Reshaping a nanobody against a ribosomal protein acetyltransferase

Our target was the [ribosomal protein bS18]-alanine N-acetyltransferase from an unclassified member of candidate division Zixibacteria.

Here is the target's sequence: MPDLVEKLTIKNMQPEDVDEVVAIEKQSFSDPWSKENFLAELDLPFSWVWVAKIKNQLTGYCCCWEIEGELQIANLAVHPKFRNQELGRKILQEILNRACQRKVKKVTLEVRESNQFGLKLYYAFGFTEIGRRKRYYQKPVEDGLILAKILE

And here is the starting nanobody, numbered sequentially along the chain rather than by an antibody scheme: QVQLVESGGGLAQAGGSLRLSCAASGRSLIAYAVAWFRQPPGKEREFVAAGSPGGVQTYYADSVKGRFTISRDNAKNTVYLQMNSLKPEDTAVYYCAAIKFRWSERAEFYDYWGQGTQVTVSS

Every structure and every change in binding that I describe was computed, and none was measured.

The first design carried A31N, in the binder's CDR1, and was predicted to bind far less avidly than the starting nanobody, our first incumbent. A31 had rested against I67, on a strand of the target. With asparagine there, the binder could not be placed reliably. Perhaps a larger, polar side chain fitted badly beside that hydrophobic residue, but that is an inference.

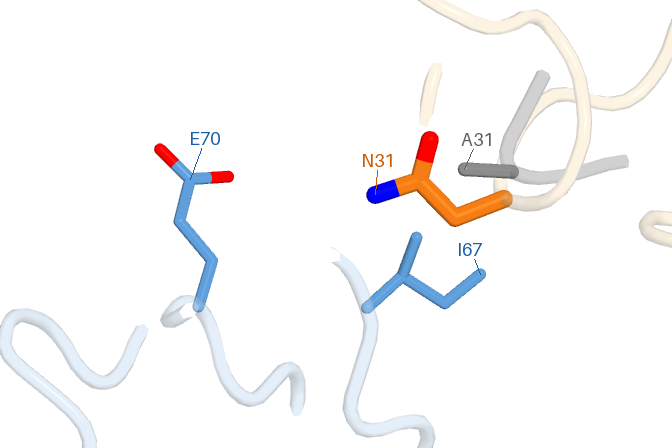
A31N near target I67 and E70, with the old side chain in gray, the new one in orange and target residues in blue. In every panel, a dashed line is a polar contact in that particular model; the text follows the consensus of the predictions, so the two can differ.

With A31G installed instead, the nanobody was predicted to be a superior binder. Glycine only grazed target I67, where alanine had packed against it, so the gain came with less contact. Taken with the asparagine result, this suggested that the position had little room, or that the loop benefited from glycine's backbone freedom. This design became the incumbent.

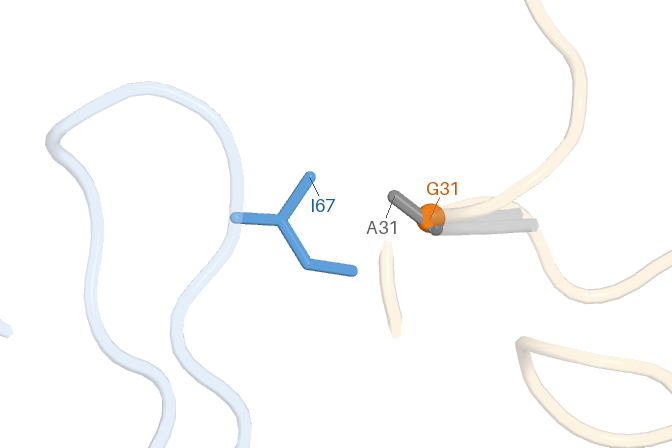
A31G beside target I67.

Next came K100E, in CDR3, and the computed verdict was strongly destabilizing for binding. The binder's K100 had formed a salt bridge with target E70, and the glutamate version gave no trustworthy complex. Reversing the charge presumably turned an attraction into a repulsion. The incumbent stayed.

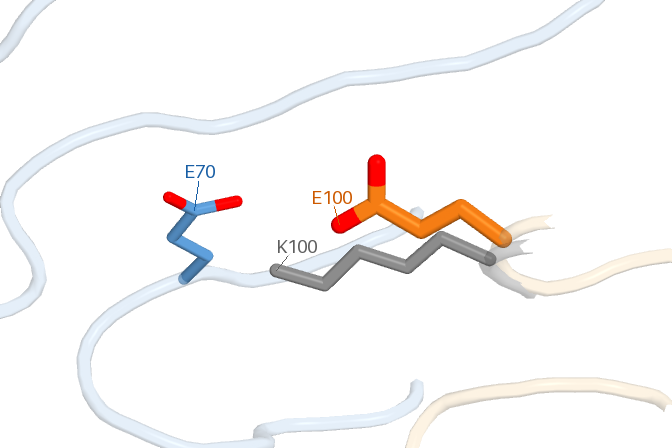
K100E beside target E70.

What K100R did to predicted binding was improve it over the incumbent. Arginine kept the salt bridge to target E70, added one to E68, and made a hydrogen bond to the target backbone at I67. Its broad guanidinium group can engage several partners at once, which plausibly suited this acidic patch. K100R was carried forward alongside A31G.

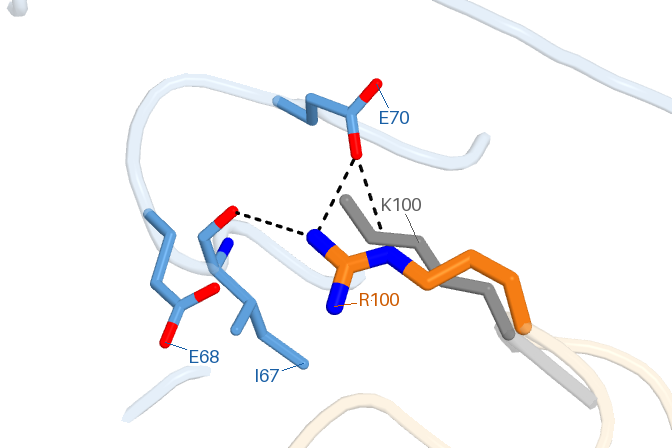
K100R with target I67, E68 and E70.

For I99W, modelled affinity was greatly diminished versus the incumbent. The binder's I99 had lain against target R133, whose long side chain offers a nonpolar surface below its charged tip. Tryptophan left no dependable binding arrangement to inspect, so I can only suggest that its ring was too bulky. It was dropped.

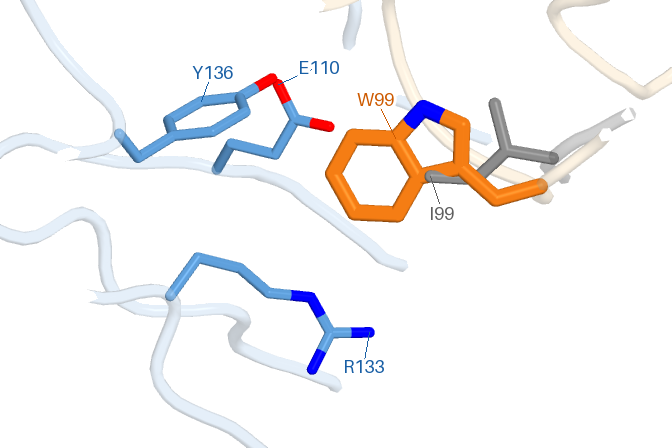
I99W with target E110, R133 and Y136.

Computationally, the design carrying F109L bound very unfavorably compared with the incumbent. F109, in the binder's CDR3, had packed against target R133 and Y136, and with leucine no convincing pose emerged. Being hydrophobic was apparently not enough here. A branched aliphatic side chain may have fitted those neighbors less well than a flat one. The incumbent held.

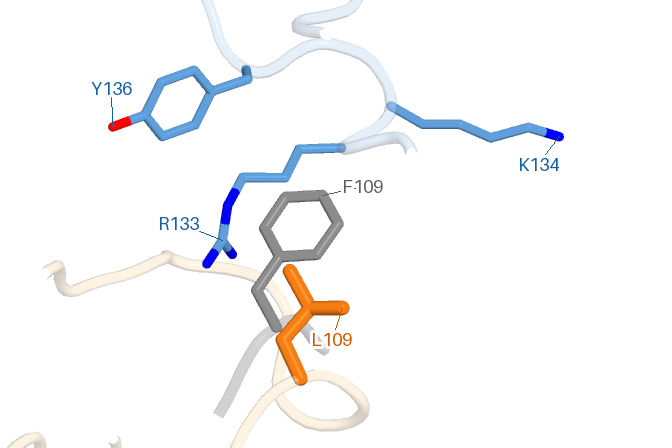
F109L with target R133, K134 and Y136.

The next design combined Q57H with I99Q, and was expected to bind less avidly than the incumbent. In CDR2, Q57 had packed against target W33, N37 and E41, hydrogen bonding to the latter two. Histidine kept the E41 bond and touched W33, N37 and W65, but lost the bond to N37. Meanwhile, the binder's Q99 scarcely reached target R133, where isoleucine had packed, and its R106 lost a hydrogen bond to the backbone of target R135. Either substitution could have been responsible, and neither was kept.

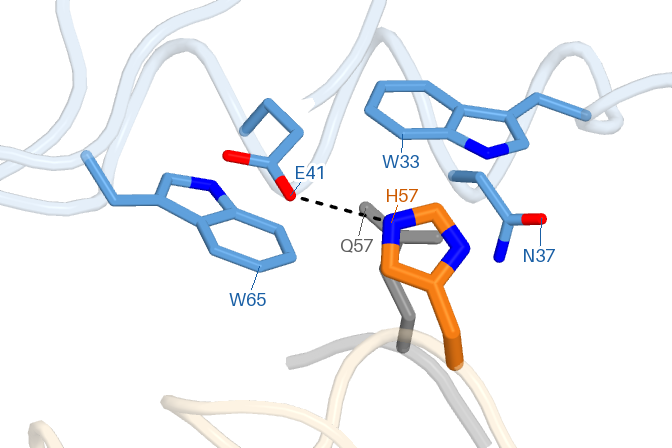
Q57H among target W33, N37, E41 and W65.

With S104D in place, the nanobody was modelled as an inferior binder to the incumbent. Serine had sat against target Y136, whereas aspartate hardly met it, and the pose shifted. The binder's R27 switched its salt bridge from target E68 to E70, its S28 backbone bonded to E68, and its I30 reached I67. In CDR2, however, P53 came off target F46 and Q57 came off target W33. A negative charge may have been unwelcome beside the tyrosine ring, with effects reaching the other loops. Serine stayed.

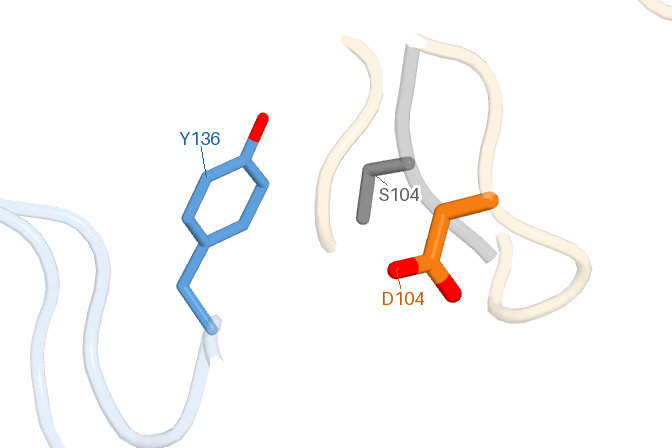
S104D beside target Y136.

What I99Y and F101Y did together was sharply reduce predicted binding relative to the incumbent. The binder's F101 had nestled among target W65, I67, E70 and Q72. Tyrosine left that site for target T108, E110 and I146. At binder position 99, packing against target R133 gave way to a hydrogen bond with it and contact with Y136. The binder's I30 gained target I67, but its P53 lost F46 and its R100 lost the bridge to E68. The added hydroxyl may not have suited the phenylalanine's site, though a large ring at 99 was also suspect. Both were discarded.

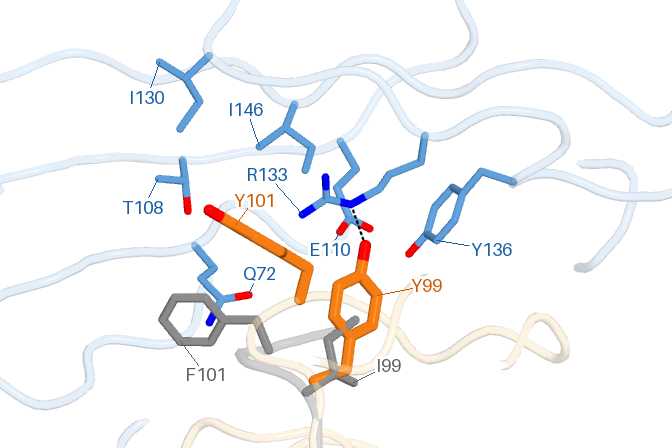
F101Y and I99Y with target Q72, T108, E110, I130, R133, Y136 and I146.

For R100K paired with R106W, computed affinity was diminished versus the incumbent. Lysine kept the bridge to target E70 and leaned on I67, but gave up the E68 bridge and the backbone hydrogen bond. Tryptophan at binder position 106 still packed against target R135 and removed a close pairing of positive charges, yet it lost arginine's hydrogen bond to the R135 backbone. The result agreed with the earlier preference for arginine at 100, while tryptophan's own effect remained unresolved. The incumbent stood.

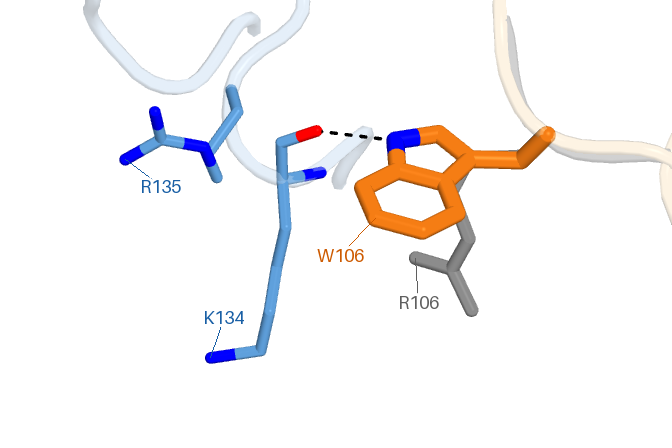
R106W near target K134 and R135, with the old binder laid onto the new pose.

Computationally, the design carrying R27T bound comparably to the incumbent. The binder's R27 had made a salt bridge with target E68, and threonine found no lasting partner. Elsewhere, binder R102 picked up contact with target Y137. That may have compensated, or the bridge may have been worth little, as exposed salt bridges often are. The substitution was not adopted.

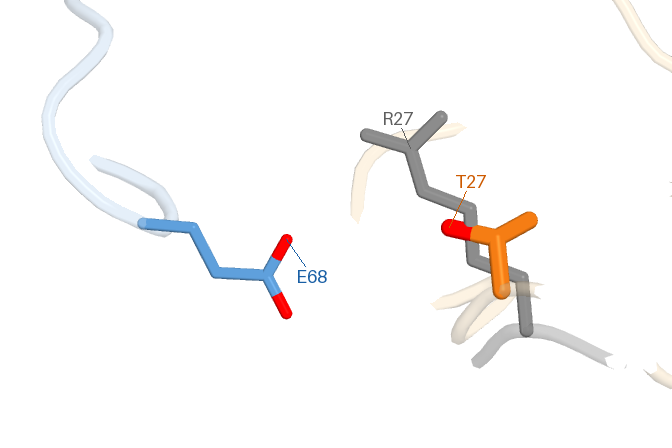
R27T near target E68.

The P53L design was predicted to bind less avidly than the incumbent. In CDR2, proline had rested against the target's aromatic F46 and W65. Leucine kept both and reached I67 as well. But the binder's Q57, while gaining target A40, lost W33 and its hydrogen bond to E41. My reading is that a larger, less rigid residue disturbed the rest of the loop, so extra local packing came at a neighbor's expense. Proline remained.

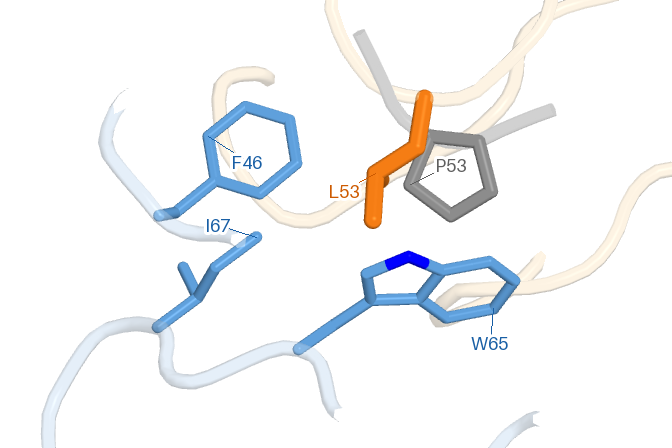
P53L with target F46, W65 and I67.

With V56G and F109N installed together, the nanobody was predicted to be a better binder than the incumbent. Valine had packed against target A40 and L44, which glycine merely brushed. Asparagine preserved phenylalanine's packing against target R133 and Y136, and the residue now made a backbone hydrogen bond to R133 and a hydrogen bond to the backbone of target K134. The binder's R102 also gained a backbone hydrogen bond to target Y136, while its R106 lost the one to the R135 backbone. A flat, polar amide could plausibly both pack and bond where leucine could not, but neither substitution was tried alone, so I cannot divide the credit. Both entered the new incumbent.

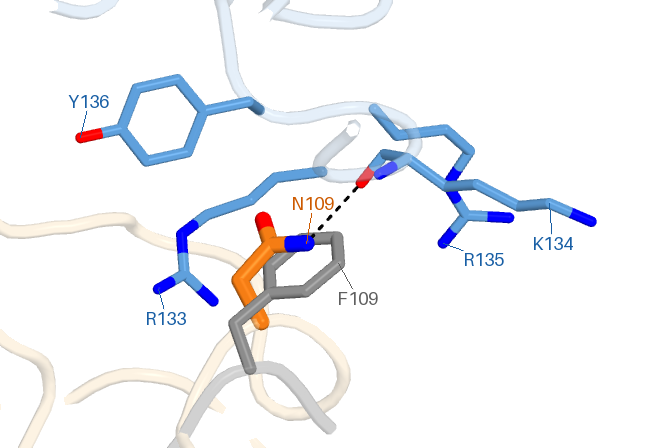
F109N with target R133, K134, R135 and Y136.

Then came S104N, and the computed verdict was neutral for binding. Like serine, asparagine lay against target Y136, and it added a hydrogen bond to that residue's backbone. The contacts did not explain why this brought no gain. Compared with the earlier aspartate, it did suggest that charge mattered more than size here. The incumbent kept its serine.

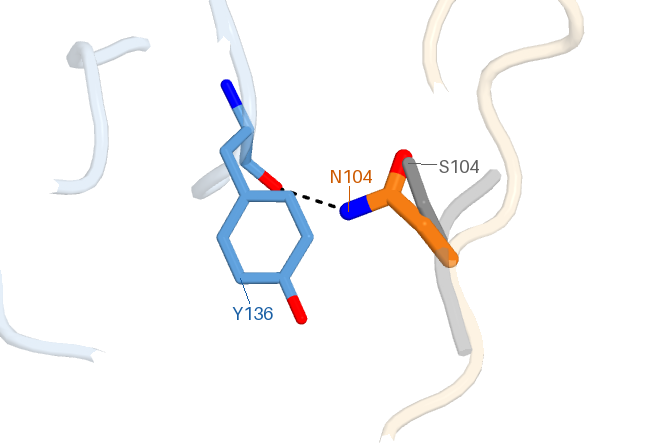
S104N beside target Y136.

What G54L did to modelled binding was reduce it relative to the incumbent. Glycine, in CDR2, had only skimmed target F46. Leucine packed against both F46 and W65, but the pose moved. The binder's R27 traded target E68 for E70 and touched I67, and its S28 backbone bonded to E68. Its P53 lost target F46, and its Q57 lost target W33. Leucine seemed to win its contacts by displacing its neighbors, and it was not kept.

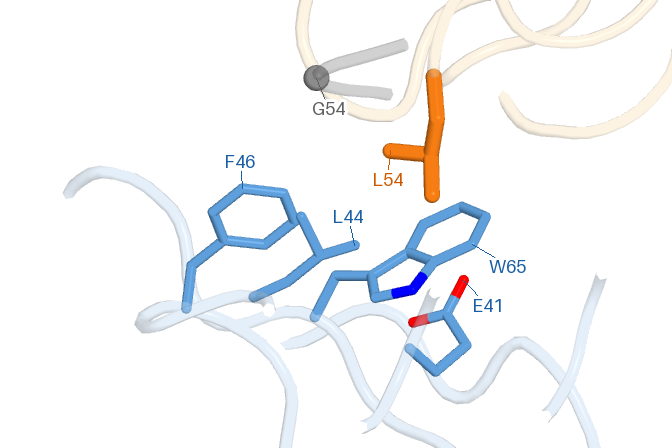
G54L with target E41, L44, F46 and W65.

The best design overall carried A31G, V56G, K100R and F109N. It was predicted to bind far better than the starting nanobody, with a confidently modelled interface.

Here is its sequence: QVQLVESGGGLAQAGGSLRLSCAASGRSLIGYAVAWFRQPPGKEREFVAAGSPGGGQTYYADSVKGRFTISRDNAKNTVYLQMNSLKPEDTAVYYCAAIRFRWSERAENYDYWGQGTQVTVSS

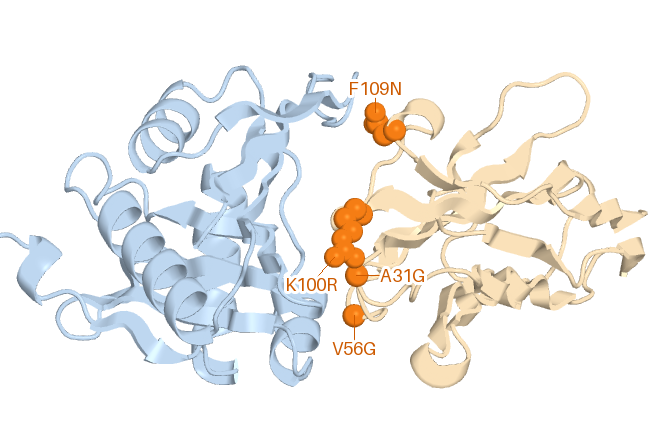
The whole final complex, with the target in pale blue, the binder in pale orange and the side chains that differ from the start as orange spheres.

So what did this target want from a binder? In CDR3, the predictions favored a positive charge at 100 facing target E70, preferably arginine, although its extra bonds to E68 and I67 did not persist in the final complex. They favored keeping the binder's F101 against the target patch around W65 and I67, isoleucine at 99 against target R133, and a small, uncharged residue at 104 beside target Y136. Asparagine at 109, packing and hydrogen bonding along the target from R133 to Y136, was favored in company with glycine at 56. The binder's E108 and D111 formed salt bridges with target R135 and R133, respectively, though neither was varied.

In the other binder loops, the predictions favored glycine at 31 and 54, proline at 53 against target F46 and W65, and Q57 left in reach of target W33, N37 and E41. They argued against acidic residues at binder positions 100 and 104, large rings at 99, asparagine at 31, and leucine at 53, 54 or 109. Above all, they favored complementary charge and a compact fit over added bulk that cost neighboring residues their contacts.